The target was a lipocalin family protein from Chitinophagaceae.

Target sequence: MKKMILSMVAFAALVYSCSKDDDKDSTNELIVGKWSMESQYRNVVTNNVGKRDTTKFPAGIQTWEFTSNGKAYIYVMTAGGAARDTGDYSISGSNVIIKQKALADTFKLVTISSSSLQAYKKLISSSTKYTEYWFNYKKQ

Starting nanobody sequence: QVQLVETGGGLVQPGGSLRLSCTASGFTVNDYFMTWYRQAPGKQRELVAVIVPGSDITNYTDSVRGRFTISRDNTKNMVYLQMNSLKPEDTAVYYCNVLRPFSWGQGTQVTVSS

This is the structural model for those sequences.
Amino acid sequence: MKKMILSMVAFAALVYSCSKDDDKDSTNELIVGKWSMESQYRNVVTNNVGKRDTTKFPAGIQTWEFTSNGKAYIYVMTAGGAARDTGDYSISGSNVIIKQKALADTFKLVTISSSSLQAYKKLISSSTKYTEYWFNYKKQ
Amino acid sequence: QVQLVETGGGLVQPGGSLRLSCTASGFTVNDYFMTWYRQAPGKQRELVAVIVPGSDITNYTDSVRGRFTISRDNTKNMVYLQMNSLKPEDTAVYYCNVLRPFSWGQGTQVTVSS
């Protein structure tokens, strides 16, 4: 644990008991809000050889929204404006689990800050082929 | 287990038509956003079409609007992409995608050439 400072050793308590709590919001606090997809990185691995590409997304095409009361909304832009679907979410360690209808979908939160979020998912196709996805979001 | 399998690609002349099919298993296509993407040689993958869960509301990228139609058949648990008035620039691998639970198919090749 980072240090606590008492009396004449103020630097230890100031630096880490306060710094750790003050410097970092919890994932539960940070995730709340709207997140616009900017890009996806894809790595297709076949027989241990990866091929990588990037897909960029116009702002507002796909959006996640997480509420403080545990709701997850997925927005997709349509001709008549953004369409919304509704689910629930929970945080378990570094994972976000989004449940819509009867199915749950789990993404690893690789990074999250007050302005950006990167989620990760691996899809296995066979014993020799899998695909990795990184979903890069920016806070709206 | 969520799976998506695309079929119906092939070689077609400019001005022709093809219908792509996406067979889904492990989930009900009517309950989730379903999309088609395509990737032309040397290009980034681009969104082509989307259909909204529980409705016939759709959207398309500008280059295919009026020529392509996304639809679904809930009895067969399938999504289609009807492609009309095909152009050489439509040549690509076409992929079916479900946004949640996130999954992609393997793709089907469409080649438009004279």
């Amino acid at each position: 644990m980072k240090k606590m400072i008492l009396s004449m050793v103020a630097f230890a308590a100031l630096v880490y008991s306060c710094s750790k709590d003050d410097d970092k919001d919890s994932t539960n606090e940070l995730i709340v809000g709207k997140w616009s997809m900017e890009s996806q990185y894809r790595n297709v691995v076949t027989n241990n050889v990866g091929k990588r590409d990037t897909t960029k997304f116009p702002a507002g095409i796909q959006t996640w929204e997480f509420t403080s009361n545990g709701k997850a909304y997925i927005y997709v832009m349509t001709a008549g404006g953004a369409a919304r679907d509704t689910g629930d979410y929970s945080i378990s360690g570094s994972n976000v689990i989004i449940k819509q209808k009867a199915l749950a979908d789990t993404f690893k939160l690789v990074t999250i800050s007050s302005s950006s979020l990167q989620a990760y998912k691996k899809l296995i196709s066979s014993s020799t082929k899998y695909t990795e996805y990184w979903f890069n979001y920016k806070k709206q | 287990q969520v799976q998506l399998v695309e079929t119906g690609g092939g070689l077609v002349q400019p001005g022709g038509s093809l219908r792509l099919s996406c067979t889904a298993s492990g989930f009900t296509v009517n309950d989730y956003f379903m999309t088609w993407y395509r990737q032309a040689p040397g290009k980034q993958r681009e969104l082509v079409a989307v259909i909204v869960p529980g409705s016939d509301i759709t959207n398309y990228t500008d280059s295919v609007r009026g020529r392509f139609t996304i639809s679904r058949d809930n009895t067969k648990n399938m999504v289609y992409l009807q492609m009309n008035s095909l152009k050489p620039e439509d040549t690509a691998v076409y992929y079916c995608n479900v946004l949640r639970p996130f999954s992609w198919g393997q793709g089907t090749q469409v080649t438009v050439s004279s």

Every structure and outcome described here was computed, so the verdicts reflect predicted interfaces rather than measured affinities.

## Step 1: R100F

R100F, in the binder's CDR3, was predicted to be advantageous. Arginine had lain against target W64, I74, Q100 and F107 and hydrogen-bonded to Y137. Phenylalanine kept W64 and Q100 and exchanged the others for I98, K99, L103, A104 and D105. This partly hydrophobic site probably suited an uncharged ring, which is cheaper to bury than a guanidinium group. The variant became the parent sequence, the basis for further edits.

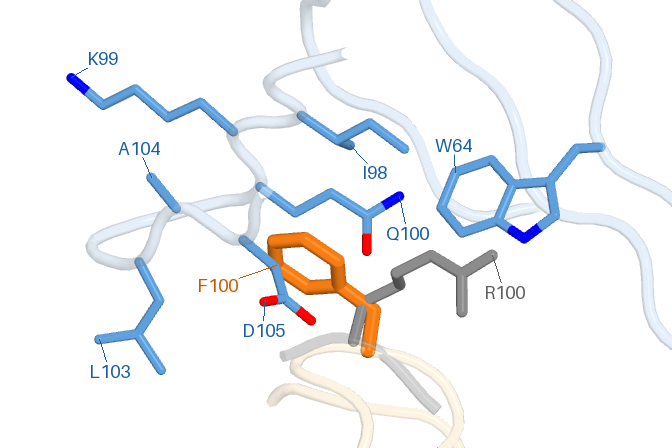
R100F beside target W64, I98 and L103, with the old side chain gray, the new one orange and target residues blue. Here and below, any dashes link polar atoms that lie close in one sampled model; the description keeps to bonds found in a majority of the models.

## Step 2: P101A

The neighboring edit P101A ranked far worse and was discarded. Proline had rested on target L103 and D105, whereas alanine only grazed W64 and D105. The binder shifted, and its F33 lost target I74 and V76. Because proline restricts the backbone, it may have held CDR3 in shape as well as supplying contact surface.

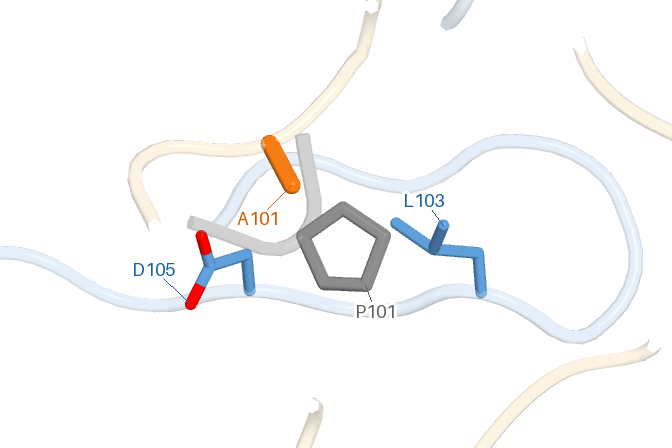
P101A with target L103 and D105.

## Step 3: N59W

In CDR2, N59W was predicted to be neutral, leaving the parent sequence unchanged. Tryptophan retained contact with target M77 and T78 and reached I61, but gave up asparagine's hydrogen bond to the M77 backbone. The added nonpolar contact may have roughly offset the lost bond.

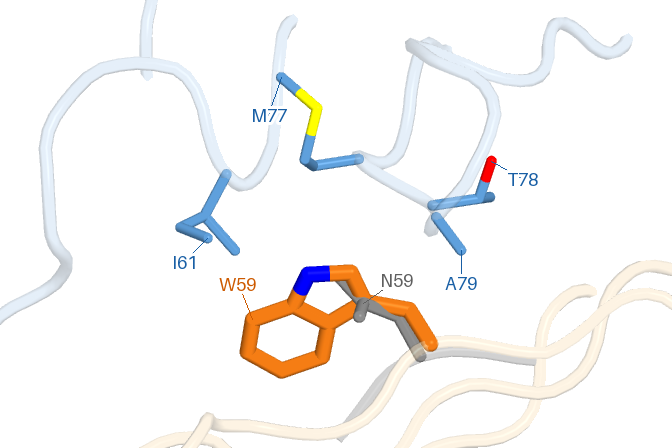
N59W with target I61, M77, T78 and A79.

## Step 4: Y32F+F102L

Y32F+F102L ranked worse and was not retained. In CDR1, removing the tyrosine hydroxyl cost a hydrogen bond to the target Q100 backbone, although the ring still met K101 and L103. In CDR3, leucine kept target F107 and F135 and added a backbone hydrogen bond to K121, but no longer packed against K121, L123 or Y133. Either edit could have been responsible.

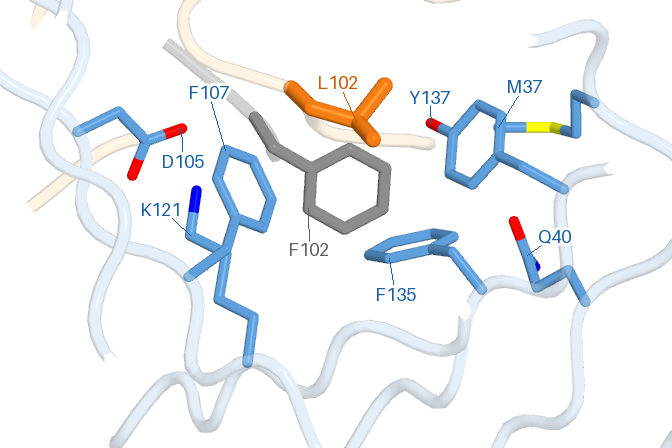
F102L with target D105, F107, K121 and F135.

## Step 5: F33L

The CDR1 edit F33L was predicted to be severely damaging and was dropped. Phenylalanine had spanned target I74, V76, A83 and D85; leucine reached only A83, R84 and D85, and the binder changed position. A broad ring appeared better able than a short, branched chain to cover the hydrophobic strand residues I74 and V76.

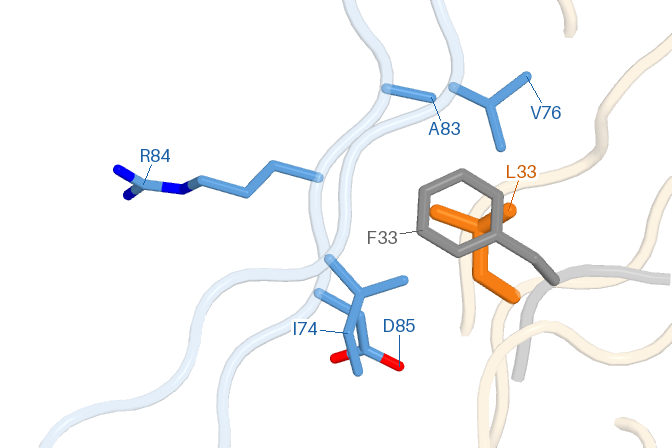
F33L with target I74, V76, A83, R84 and D85.

## Step 6: Y32T+P53Y

Y32T+P53Y ranked far below the parent sequence, which was kept. Threonine made no stable contact where tyrosine had engaged target Q100, K101 and L103. The new CDR2 tyrosine lay against target D85 and K101, improving on proline's faint touch, but the binder moved and its D31 lost K101. The cost of shortening residue 32 could not be separated from that of replacing a loop proline.

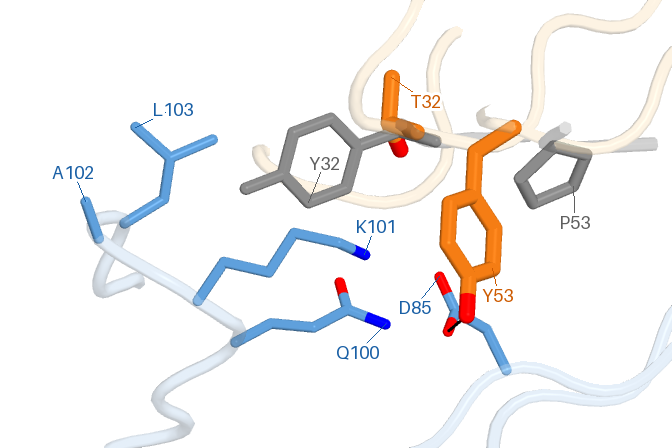
Y32T+P53Y with target D85, Q100, K101 and L103.

## Step 7: V52T+L99H

V52T+L99H was predicted to be beneficial, and both edits joined R100F in the parent sequence. In CDR2, threonine only brushed target T78 and A83, where valine had packed against A83. In CDR3, histidine kept leucine's contact with target Q62 but lost I74.

These local changes did not explain the gain. Nearby, binder T58 formed a main-chain hydrogen bond with target A79, while binder N59 gained contact with A79 and lost its bond to M77. A resettled CDR2 may have helped, but neither edit could be credited alone.

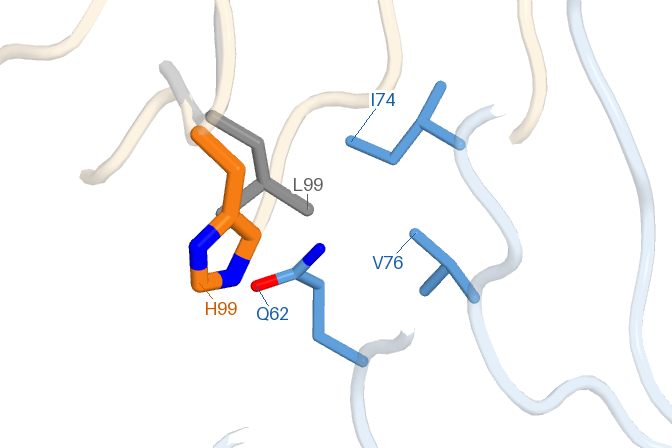
L99H with target Q62, I74 and V76.

## Step 8: V50P+F100P

V50P+F100P was predicted to be strongly deleterious and was set aside. Binder V50, in CDR2, had touched target V76, and F100 had occupied the site around target W64 and I98. The variant could not be placed reliably, leaving no new contacts to compare. Proline removes a backbone hydrogen-bond donor and may have distorted either segment, besides displacing the aromatic ring at 100.

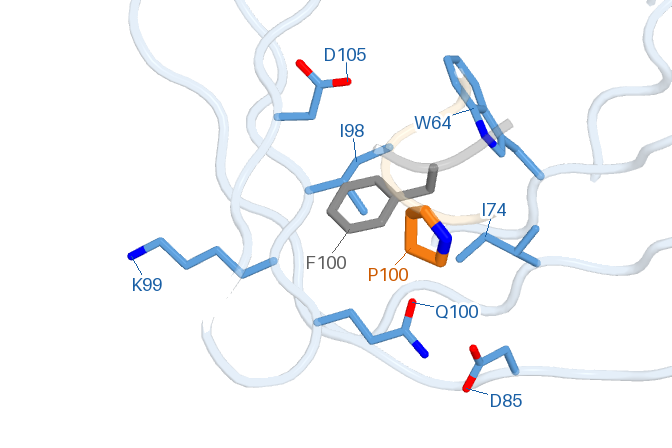
F100P with target W64, I98 and Q100.

## Step 9: Y32G+F102Y

Y32G+F102Y ranked much worse and was not adopted. Glycine gave up the contacts with target Q100, K101 and L103. Tyrosine at 102 hydrogen-bonded to target Q40 and kept F107 and F135, but lost L123 and Y133, and the binder shifted. The missing CDR1 ring, a looser backbone and the added CDR3 hydroxyl were all plausible contributors.

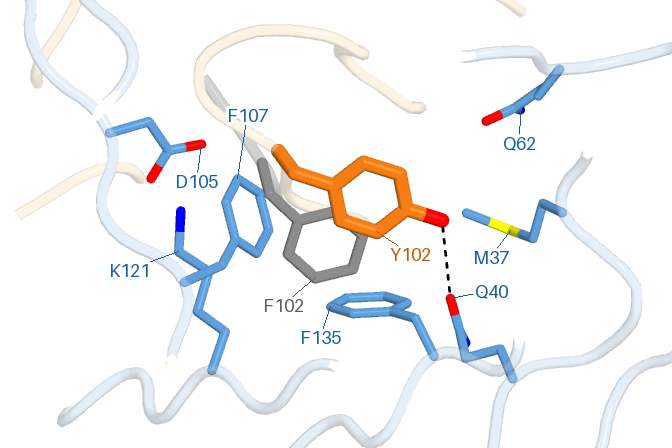
F102Y with target Q40, F107 and F135.

## Step 10: F33M

F33M was predicted to be damaging, so phenylalanine stayed. Methionine preserved contact with target I74, V76, A83 and R84 and added a backbone hydrogen bond to D85. The binder nevertheless moved, separating its L47, V50 and T58 from target I61, V76 and A79, respectively. Methionine's reach may explain why the penalty was milder than leucine's, yet neither flexible chain seemed to seat the binder as the ring did.

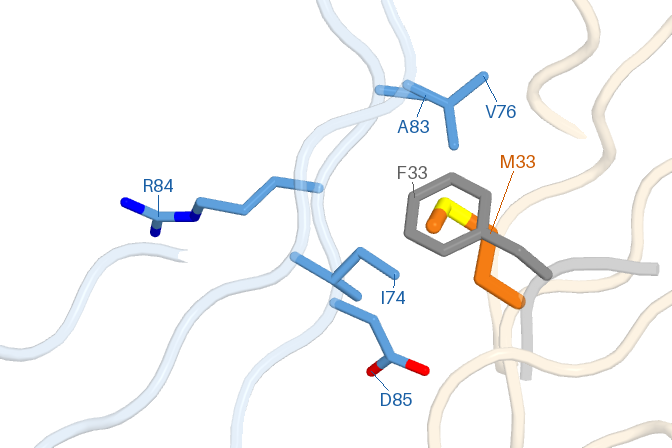
F33M with target I74, V76, A83, R84 and D85.

## Step 11: F102K

F102K ranked far worse and was rejected. Lysine kept the backbone hydrogen bond to target D105 and lay along M37, F107 and F135, but the ring's packing with Q40, K121, L123 and Y133 disappeared. This single edit showed that the backbone bond was not enough. A narrow chain probably filled the site poorly, and its charge may have been unwelcome among nonpolar residues and near target K121.

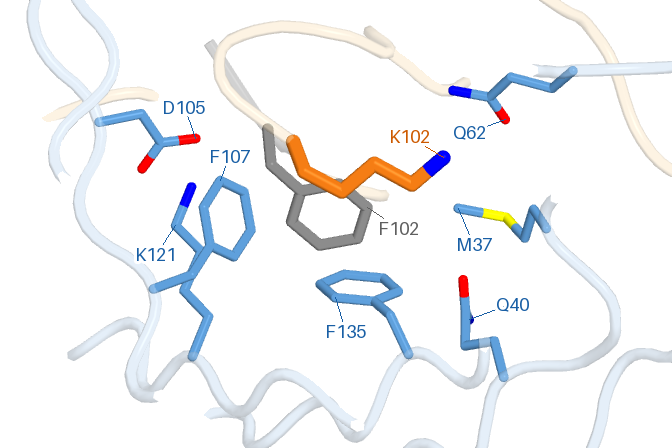
F102K with target M37, F107, K121 and F135.

## Step 12: F100R

The reversion F100R was predicted to be highly deleterious and was not kept. Arginine formed a salt bridge with target D105 and touched L103, but relinquished W64, I98, K99, Q100 and A104. The charge pair apparently could not repay the lost packing. This agreed with step 1, now in a binder carrying T52 and H99.

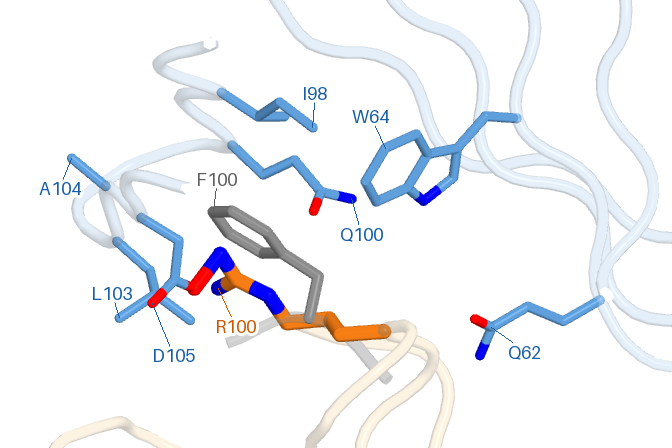
F100R with target W64, I98, L103 and D105.

## Step 13: T58N+F100Y

T58N+F100Y ranked much worse, and the parent sequence stood. Asparagine lost the main-chain bond between CDR2 and target A79. Tyrosine stayed against target W64 and hydrogen-bonded to the I98 and D105 backbones, but lost K99, L103 and A104. Binder F102 also lost its bond to target D105 and its contact with F107. Accommodating the hydroxyl may have disturbed CDR3, although the CDR2 edit could equally have mattered.

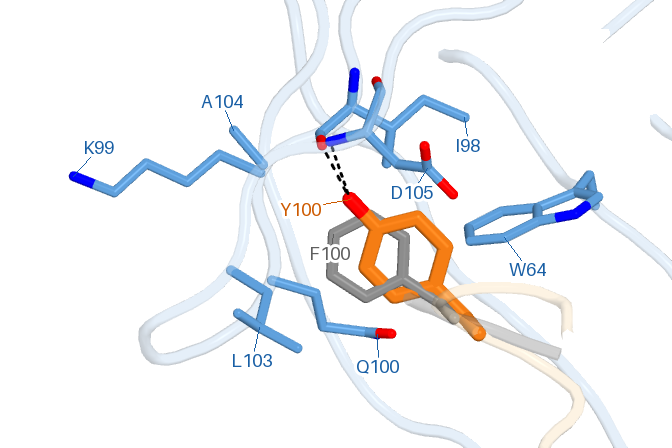
F100Y with target W64, I98, Q100 and D105.

## Step 14: P101S+F102D

The CDR3 pair P101S+F102D was predicted to be severely damaging and was discarded. No dependable complex emerged. In the parent sequence, proline had met target L103 and phenylalanine had nestled among F107, L123, Y133 and F135. Serine could have loosened the loop, while aspartate would have brought a negative charge to a largely nonpolar site near target D105.

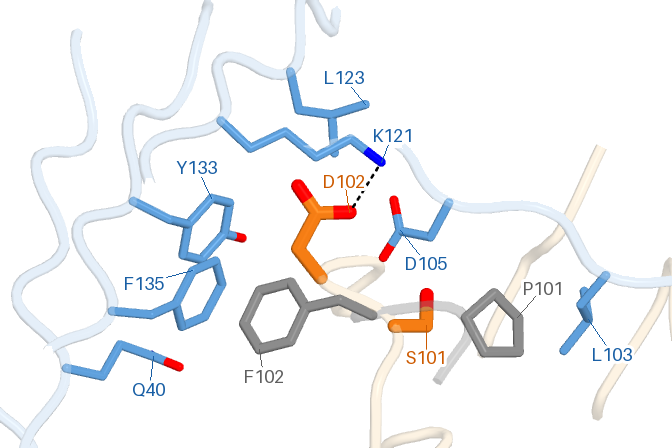
P101S+F102D with target L103, D105, L123, Y133 and F135.

## Step 15: F27Y+F102T

F27Y+F102T ranked far worse and went no further. At CDR1 position 27, either ring only skimmed target L103. Threonine at 102 maintained the backbone bond to target D105 but packed against F135 alone, and binder Y32 lost its hydrogen bond to target Q100. The contacts pointed toward the smaller residue at 102, though the pairing left that unproven.

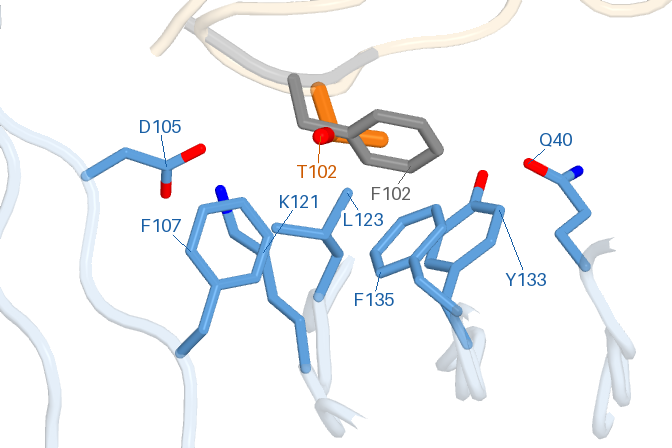
F102T with target D105, F107, L123, Y133 and F135.

## Step 16: P101S

On its own, P101S was predicted to be strongly deleterious, and proline was retained. Its packing had been limited to target L103, yet the serine variant yielded no trustworthy binding orientation. This edit was therefore sufficient for a loss like that in step 14. Together with P101A, it suggested that proline mattered chiefly by positioning the phenylalanines on either side.

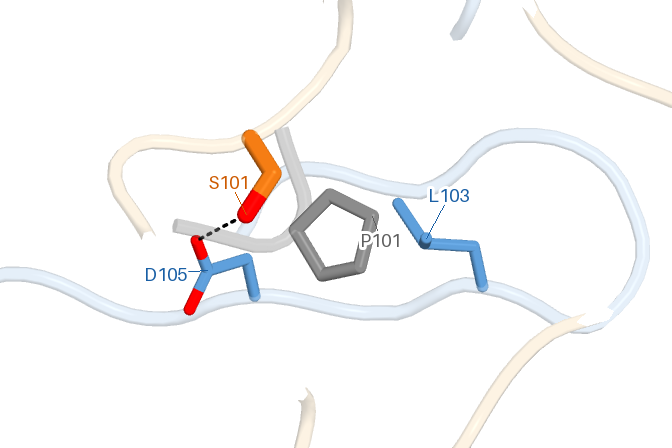
P101S with target L103 and D105.

## Step 17: F27W

F27W ranked worse and was not carried forward. Tryptophan turned a glancing contact with target L103 into firmer packing, and binder P101 regained target D105, but binder F102 lost target F107. Extra bulk in CDR1 may have compromised the fit of CDR3.

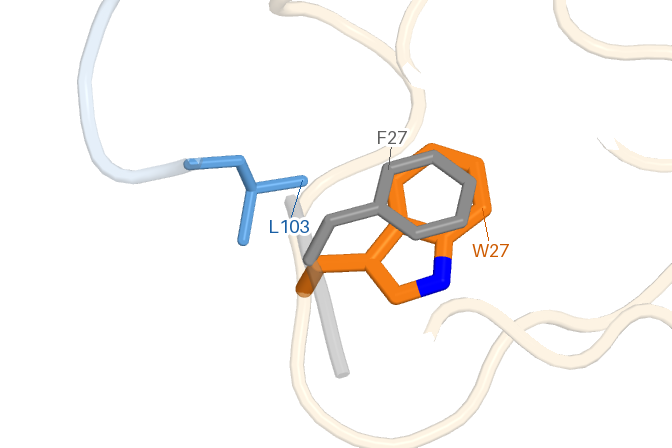
F27W with target L103.

## Step 18: F100N+F102L

F100N+F102L was predicted to be highly damaging, leaving the parent sequence in place. It removed both CDR3 rings, one from beside target W64 and I98 and the other from beside F107 and F135, and no credible arrangement of the complex was found. Lost hydrophobic packing was a likely cause, but each edit's share was unknown.

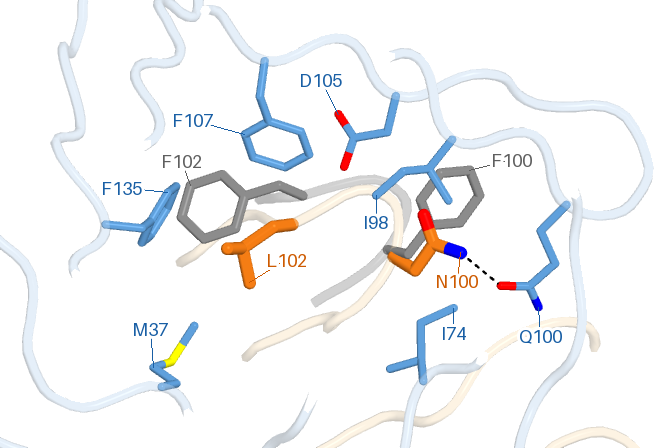
F100N+F102L with target I98, D105, F107 and F135.

## The final design and the target's preferences

The best design overall carried V52T+L99H+R100F. It ranked better than the starting nanobody, and its interface was predicted with confidence.

Final sequence: QVQLVETGGGLVQPGGSLRLSCTASGFTVNDYFMTWYRQAPGKQRELVAVITPGSDITNYTDSVRGRFTISRDNTKNMVYLQMNSLKPEDTAVYYCNVHFPFSWGQGTQVTVSS

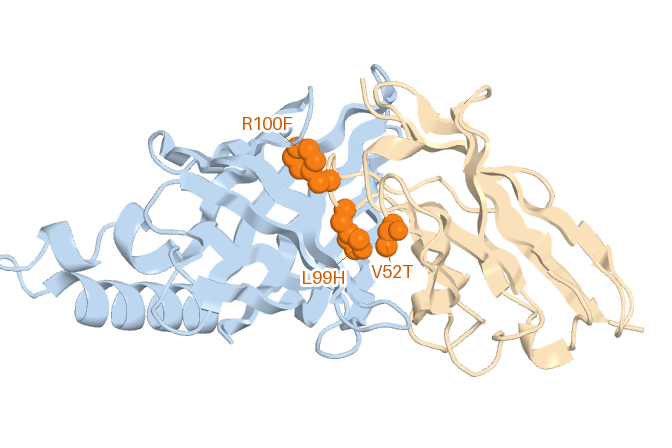
The final complex, with the target pale blue, the binder pale orange and the side chains changed by V52T+L99H+R100F as orange spheres.

The predictions favored a binder that presented aromatic rings to the target's strands, above all through F100, P101 and F102 in CDR3. Position 100 called for a nonpolar ring against target W64, I98 and L103, and position 101 for proline, probably to shape the loop. At 102, only phenylalanine among the residues tried was seen to reach target L123 and Y133 as well as F107 and F135.

In CDR1, the models preferred phenylalanine at 33, over target I74 and V76. Binder Y32 offered both a ring and a hydrogen bond to the target Q100 backbone, although it was never edited alone. The polar binder residues T52 and H99 were favored as a pair, and position 59 tolerated tryptophan without benefit.

The predictions argued against charged or smaller side chains at binder positions 100 and 102, replacement of P101, aliphatic residues at 33 and tryptophan at 27. Designs that gained a hydrogen bond or salt bridge while giving up the established aromatic packing consistently ranked worse.